# Designing a nanobody against ribosomal-protein-alanine N-acetyltransferase

The target is ribosomal-protein-alanine N-acetyltransferase from Paracoccaceae.

Target sequence: MIAKALTETHALAFNDARPWSEQEFEELLKQNRVTLIGDAQSFILARQVADEIEILTLATHPSLHRQGYSTKNLENLVTQARENDASTIFLEVAADNRPAIALYDKAGFAQIATRPAYYARTHGAPVDALILQKKLDPA

Starting nanobody, numbered sequentially along the chain: EVQLVESGGGLVQTGDSLRLSCAASGSDLSDYDMAWFRQAPGKQRELVARVLSSDLTYYADFAKVRFTISRDTAKQTVYLQMSSLRPEDTAVYYCAVSRPRSYYWGQGTQVTVSS

Folding the sequences together gives this model.
């Protein structure tokens, strides 16, 4: 079942966040507006609502890190976003997730907002969620 | 279940102001974001403005100067104050509320701006 494999990769890729459950992946994958980009080992789960696409999560199995899979998945998402006439792609990322922030910055995302103290941490203060956005030109 | 009711639309002239309201009921929405979208004839629905559960706001480029989003948390209501209206603002305006895995829409209210 694809949802189970996604759950396993997501759990391995995130060490300071609540892991998403298999049921959560199943419920999202049932929605017509939700798209999986990539495969069970490296993926983006994205949702288009009106002219906006939200990256719900981006995960790459730790054994595949630093091989360009996340960058390639982002490039594919941008291509599909233009084909589907989206104006923007946005996401929320923990302020202490420096590798993900660097990935998105390099891909042309900019911070547009913050949710203060949004993510709980087992040991330490809550961290902000940064809202990052990439604007798209019409094709 | 969440129910959204928009009001305040209508026919106005270029340069007028108009205030849209969206009342939410059915659940406590204190941790939801609230937003306005619009859909002009022949175009896709587009974001106008969003107010986060933390009361921070975000606007589409076309709306930054002329439109203001706000919320009244006690009434669970979101507002869109529109000023200096132009014919290109003619659209159905939709209220939306969201969490990471939930999205709810209102039925829309028509705004028509005559020249």
């Amino acid at each position: 079942m694809i949802a189970k494999a996604l759950t396993e990769t997501h759990a391995l890729a995130f060490n300071d966040a609540r892991p998403w459950s298999e049921q959560e992946f199943e419920e999202l994958l049932k929605q017509n507006r939700v798209t999986l980009i990539g495969d069970a080992q490296s993926f983006i789960l994205a949702r288009q609502v009106a002219d906006e696409i939200e990256i719900l999560t981006l995960a790459t199995h730790p054994s595949l890190h630093r091989q360009g899979y996340s960058t390639k998945n982002l490039e594919n998402l941008v291509t599909q976003a233009r084909e589907n006439d989206a104006s923007t792609i946005f996401l929320e990322v923990a302020a202490d997730n420096r590798p993900a922030i660097a990935l998105y910055d390099k891909a042309g995302f900019a911070q547009i907002a913050t949710r203060p103290a949004y993510y709980a941490r087992t040991h330490g203060a809550p961290v902000d969620a940064l809202i990052l956005q990439k604007k798209l030109d019409p094709a | 279940e969440v129910q959204l009711v928009e009001s305040g639309g209508g026919l106005v002239q270029t340069g007028d102001s108009l205030r849209l309201s969206c009342a939410a009921s059915g659940s406590d929405l204190s941790d939801y974001d609230m937003a306005w979208f619009r859909q002009a004839p022949g175009k896709q629905r587009e974001l106008v403005a969003r107010v986060l559960s933390s009361d921070l706001t975000y606007y589409a480029d076309f709306a930054k100067v002329r439109f203001t989003i706000s919320r009244d948390t006690a009434k669970q209501t979101v507002y869109l104050q529109m000023s200096s209206l132009r014919p290109e603002d003619t659209a159905v305006y939709y209220c939306a509320v969201s969490r990471p895995r939930s999205y709810y829409w209102g039925q829309g209210t028509q705004v028509t701006v005559s020249s």

All structures and binding effects described here are computed predictions that would need experiments to confirm them.

## 1. Y58->F/R101->H

Problem: With the starting nanobody as the template, what does Y58->F/R101->H, in CDR2 and CDR3, do?

Solution: The mutant is predicted to bind worse, so the template stays. Binder F58 rests against target I112 just as the tyrosine does. Binder H101 keeps the contact with target L28 and adds W20, but loses the arginine's salt bridge to target E24. A mostly neutral histidine is a poor partner for glutamate, which may explain the drop, although the missing hydroxyl at position 58 could also matter.

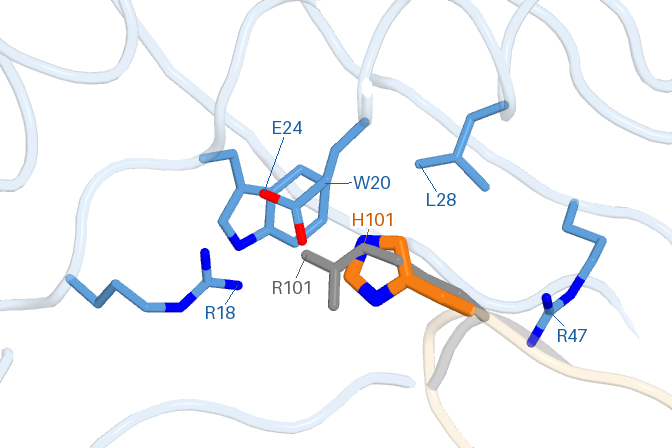
R101->H, with the old side chain in gray, the new in orange, and target R18, W20, E24, L28 and R47 in blue. Each close-up shows one of several predicted models, with close polar atoms joined by dashes; the description keeps to bonds found in a majority of the models.

## 2. R50->Y/P100->A

Problem: How does the binder respond to R50->Y/P100->A, which puts a ring into CDR2 and takes a proline out of CDR3?

Solution: This pair scores far below the template and is dropped. In the template, binder R50 forms a salt bridge with E52 on a target strand, and the backbone of binder P100 hydrogen-bonds to target R47. The mutant cannot be placed reliably on the target, so any explanation is an inference: tyrosine lacks the positive charge, and alanine may loosen the loop.

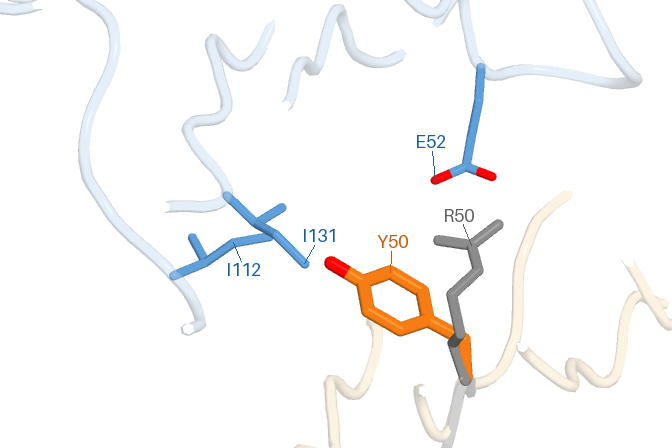
R50->Y, overlaid on the template's pose, with target E52, I112 and I131.

## 3. D33->Y/P100->S

Problem: What comes of D33->Y/P100->S, which gives CDR1 and CDR3 a new hydroxyl each?

Solution: The calculation strongly disfavors it and finds no dependable binding geometry. The template's D33 pairs with target R115 while lying near the like charge of target E92. Tyrosine would relieve that repulsion but sacrifice the salt bridge, and serine would make CDR3 more flexible. Either change could be responsible.

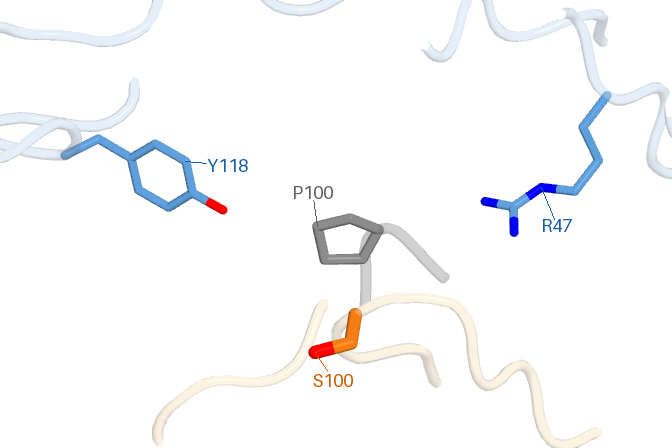
P100->S, superimposed on the template's pose, beside target R47 and Y118.

## 4. R50->N/L52->N

Problem: Do the small amides of R50->N/L52->N suit the binder's CDR2?

Solution: They are expected to hurt binding badly, and the modelled complex is uncertain. Binder L52 normally lies against target R115 and I131. Asparagine is similar in size to leucine but polar, so it may fit that surface less well, while at binder position 50 it offers no charge to target E52.

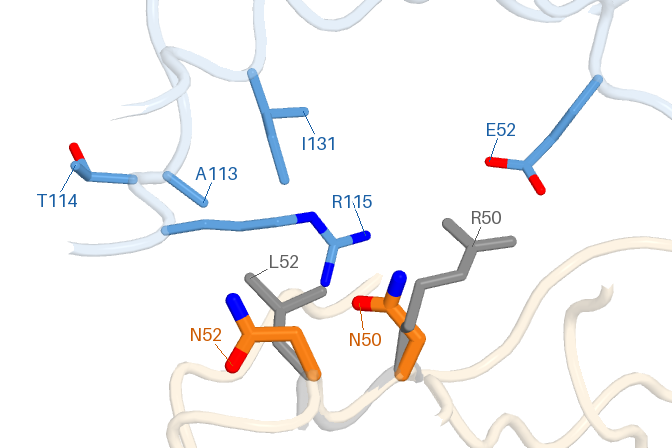
R50->N/L52->N, laid onto the template's pose, with target E52, A113, T114, R115 and I131.

## 5. D33->Y/Y58->L

Problem: What if CDR1 gains an aromatic ring and CDR2 gives one up, through D33->Y/Y58->L?

Solution: Predicted binding is far worse, with no trustworthy pose to inspect. Leucine could in principle take over the tyrosine's packing against target I112, but binder Y33 cannot form a salt bridge with target R115. Both mutants carrying D33->Y fare poorly, which casts suspicion on that change without isolating it.

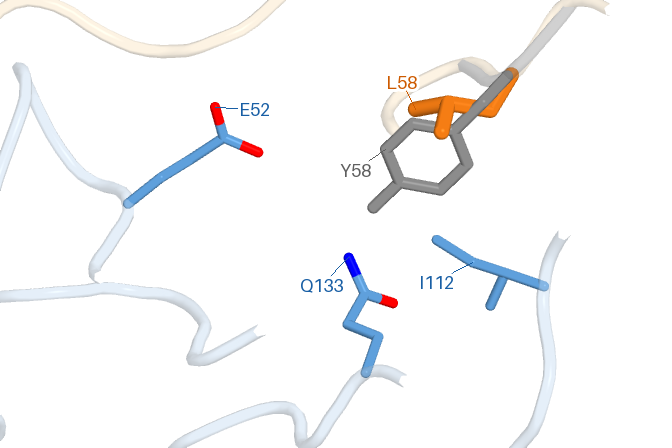
Y58->L, placed on the template's pose, near target E52, I112 and Q133.

## 6. R50->G

Problem: What happens when R50->G alone removes a CDR2 side chain?

Solution: This single change is predicted to diminish binding sharply, leaving the nanobody without a well-defined position on the target. Here the effect belongs to binder position 50. Glycine may add flexibility, but what it shares with tyrosine and asparagine is the lack of a positive charge. The lost salt bridge to target E52 is the simplest explanation.

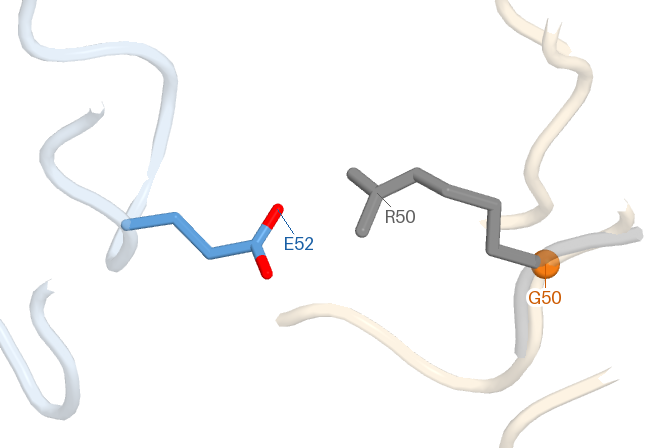
R50->G, overlaid on the template's pose, opposite target E52.

## 7. S53->F/Y103->V

Problem: How does S53->F/Y103->V, adding bulk to CDR2 and trimming CDR3, compare with the template?

Solution: It scores far lower, and its contacts cannot be read with confidence. In the template, binder S53 only grazes target R115, while binder Y103 leans on target V49. Valine may be too short to preserve that packing, or phenylalanine may crowd the arginine.

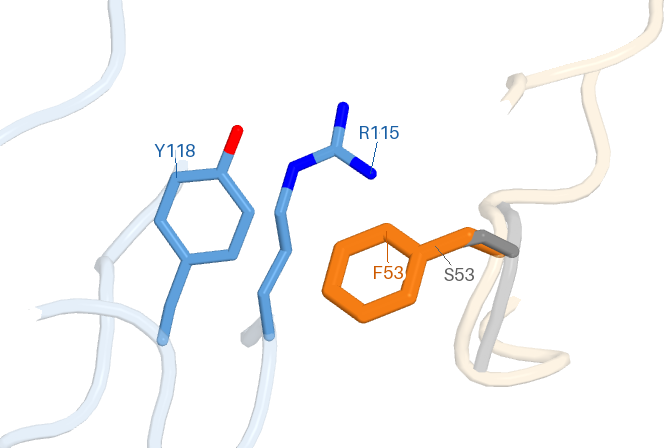
S53->F, superimposed on the template's pose, with target R115 and Y118.

## 8. L52->S/Y58->Q

Problem: What is the effect of making CDR2 more polar with L52->S/Y58->Q?

Solution: The mutant is heavily disfavored by the calculation, which settles on no convincing complex. The template's L52 and Y58 cover a patch that includes target I131 and I112. Tiny serine and flexible glutamine would probably bury less of this greasy surface, though their separate effects are unknown.

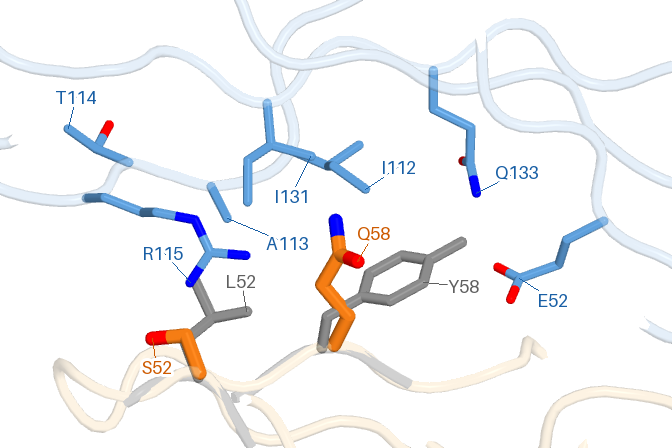
L52->S/Y58->Q, laid onto the template's pose, with target residues including I112, R115, I131 and Q133.

## 9. R50->V/L56->G

Problem: Where does R50->V/L56->G, which shrinks two CDR2 residues, take the design?

Solution: It is predicted to bind much worse, and its placement is unreliable. Glycine removes the binder side chain that touches target T114, and valine cannot pair with target E52. Since losing binder R50 is damaging even on its own, this result says little about binder position 56.

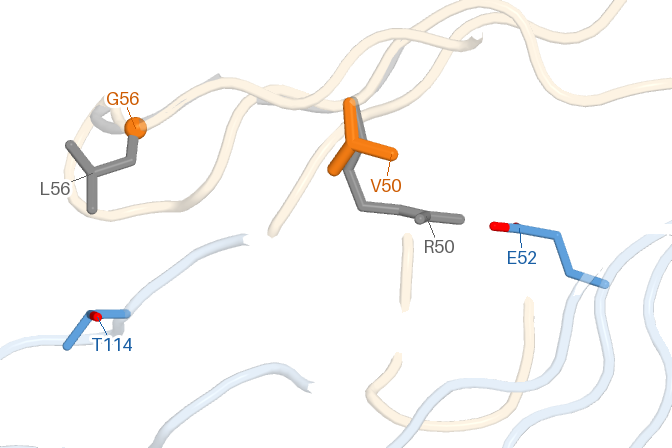
R50->V/L56->G, placed on the template's pose, beside target E52 and T114.

## 10. S53->Q/Y103->Q

Problem: How do glutamines fare in CDR2 and CDR3, as S53->Q/Y103->Q?

Solution: Together they are expected to hurt a great deal, and no credible pose emerges. Like valine earlier, glutamine takes away the aromatic face that binder Y103 presents to target V49. Both mutants also enlarge binder S53, however, so crowding near target R115 remains an equally possible cause.

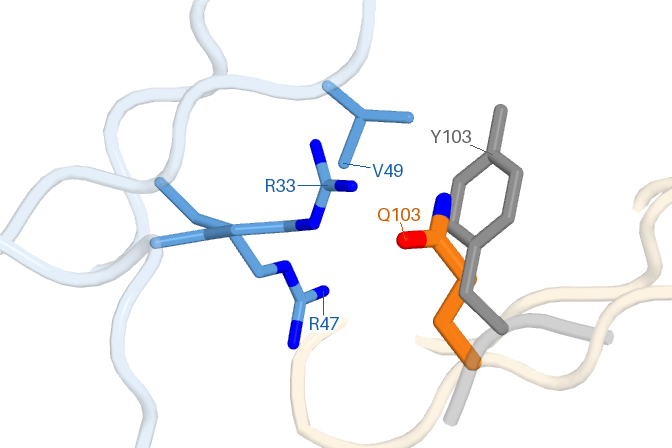
Y103->Q with target R33, R47 and V49.

## 11. S54->L

Problem: What does S54->L, a hydrophobic change in CDR2, do by itself?

Solution: It scores below the template, which is still the starting nanobody. Binder S54 just brushes target T114 and P116, and leucine packs properly against P116. Elsewhere, though, binder L56 loses its packing on target T114, as does binder Q44 on target D85. The new contact seems to cost more in overall fit than it returns.

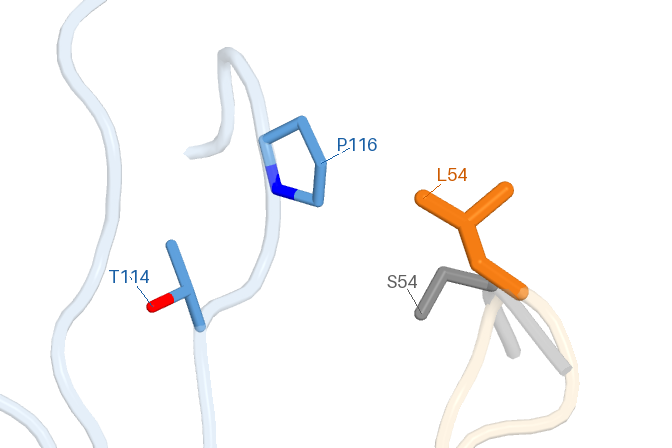
S54->L next to target T114 and P116.

## 12. P100->F

Problem: What follows when P100->F replaces the CDR3 proline with an aromatic residue?

Solution: The change is predicted to boost binding, and this mutant becomes the template. Binder F100 keeps the backbone hydrogen bond to target R47 and adds packing against W20, in a target loop. In the binder's framework, Q44 trades packing on target D85 for A50.

Tryptophan offers a broad, flat surface that suits a phenyl ring, which plausibly explains the gain. Proline itself is evidently dispensable. The earlier alanine and serine offer no such ring, and each comes with another change that could account for its result.

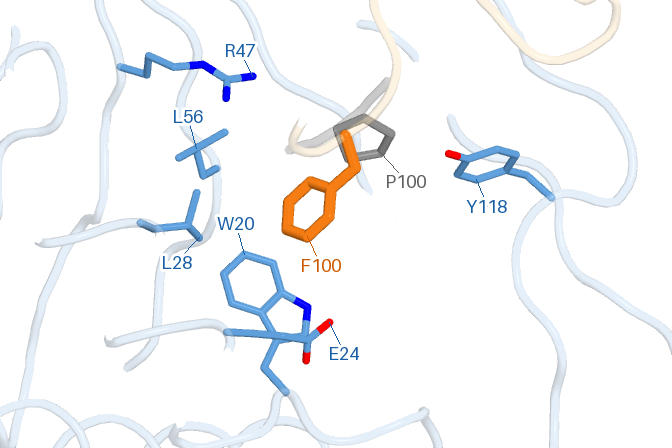
P100->F among target W20, E24, L28, R47, L56 and Y118.

## 13. F100->Q/Y103->K

Problem: How does the new template take F100->Q/Y103->K, which puts long polar side chains into CDR3?

Solution: Binding is predicted to be far worse, so both aromatics stay. The mutant has no reliable bound arrangement, but it removes the rings that meet target W20 and V49. Glutamine and lysine are costly to pull out of water and probably make poor substitutes on these nonpolar surfaces.

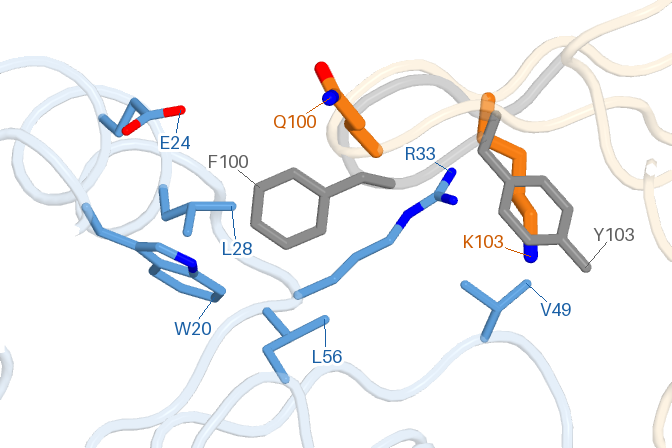
F100->Q/Y103->K with target W20, E24, L28, R33, V49 and L56.

## 14. L52->F/Y58->N

Problem: What if L52->F/Y58->N moves aromatic bulk from one CDR2 position to another?

Solution: The calculation strongly favors this mutant, which takes over as the template and carries F100 along. Where binder L52 rests on target R115, F52 lies across target I112, A113 and I131. Binder N58 retains the contact with target I112 and adds a hydrogen bond to target Q133. A broad ring on the hydrophobic patch and a compact amide at its polar edge look complementary, whereas the earlier serine and glutamine pair supplies no such cover. Neither change can claim the credit alone.

Other contacts shift too. Binder Q44 gains a hydrogen bond to target Q48, binder L56 moves from target T114 to A113, and binder R101 meets target W20. Binder D33 is no longer close to target E92, while binder F100 loses its backbone bond to target R47.

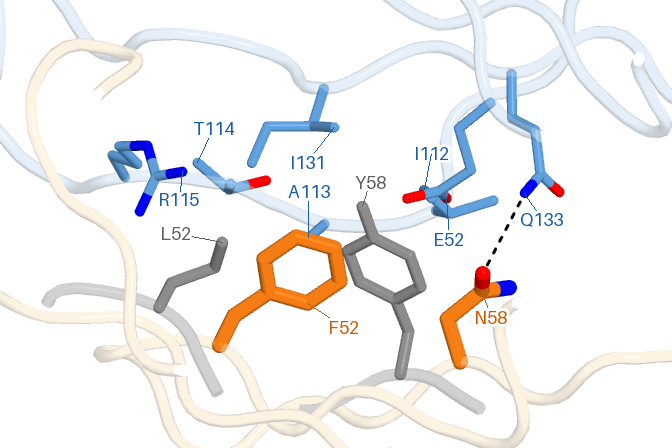
L52->F/Y58->N with target residues including I112, A113, R115, I131 and Q133.

## 15. F52->Y/L56->E

Problem: What results from adding a hydroxyl and a carboxylate to CDR2 with F52->Y/L56->E?

Solution: The mutant is predicted to bind better and becomes the template. Binder Y52 still covers target A113 and I131, though no longer I112. Binder E56 keeps the leucine's contact with target A113 and adds a hydrogen bond to the backbone of target T114, while binder S53 loses one to target R115. Glutamate can pack with its carbon stem and accept a backbone hydrogen bond with its tip. That may outweigh the losses, but the tyrosine could contribute as well.

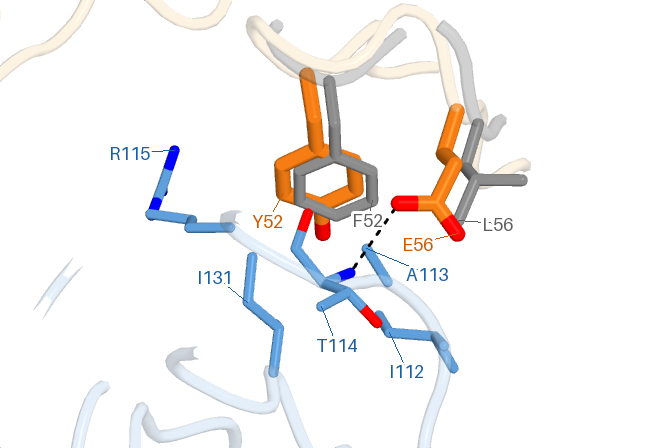
F52->Y/L56->E beside target I112, A113, T114, R115 and I131.

## What this target wants from a binder

The best design overall carries L52->Y/L56->E/Y58->N/P100->F. It scores far above the starting nanobody, and its interface is modelled with confidence.

Final sequence: EVQLVESGGGLVQTGDSLRLSCAASGSDLSDYDMAWFRQAPGKQRELVARVYSSDETNYADFAKVRFTISRDTAKQTVYLQMSSLRPEDTAVYYCAVSRFRSYYWGQGTQVTVSS

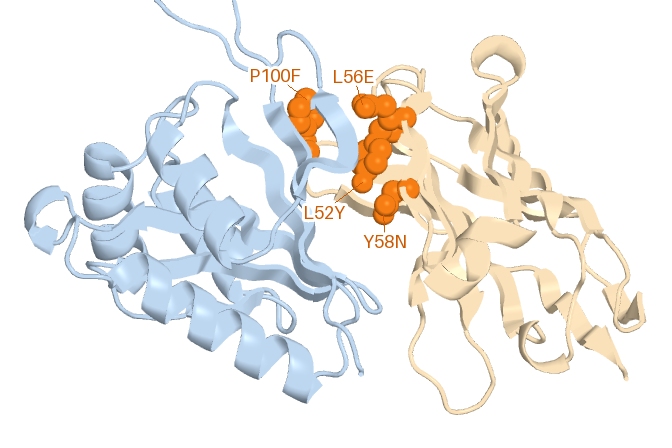
The final complex, with the target in pale blue, the binder in pale orange, and side chains that differ from the start as orange spheres.

The predictions favor keeping the charge pairs, most clearly binder R50 with target E52. Binder D33 with target R115 also looks worth preserving, while binder D61 with target K135 persists but is untested.

In CDR2, they favor an aromatic at position 52 over target A113 and I131, accompanied by polar residues that both pack and hydrogen-bond: binder E56 at target A113 and T114, and binder N58 at target I112 and Q133. The evidence supports these as combinations.

In CDR3, they favor phenylalanine over proline at position 100. Its lasting role is unclear, because in the final model it is binder R101 that packs against target W20 and L56 and makes the backbone bond to target R47. An aromatic at binder position 103 appears to suit target V49. The unchanged framework completes the interface, with binder F37, Q44 through L47, and W105 lining the target from Q48 to E52.

The predictions argue against replacing binder R50 or putting leucine at position 54. With less certainty about individual positions, they also disfavor tyrosine at 33, small polar residues at 52, and enlarging S53 while removing the ring at 103.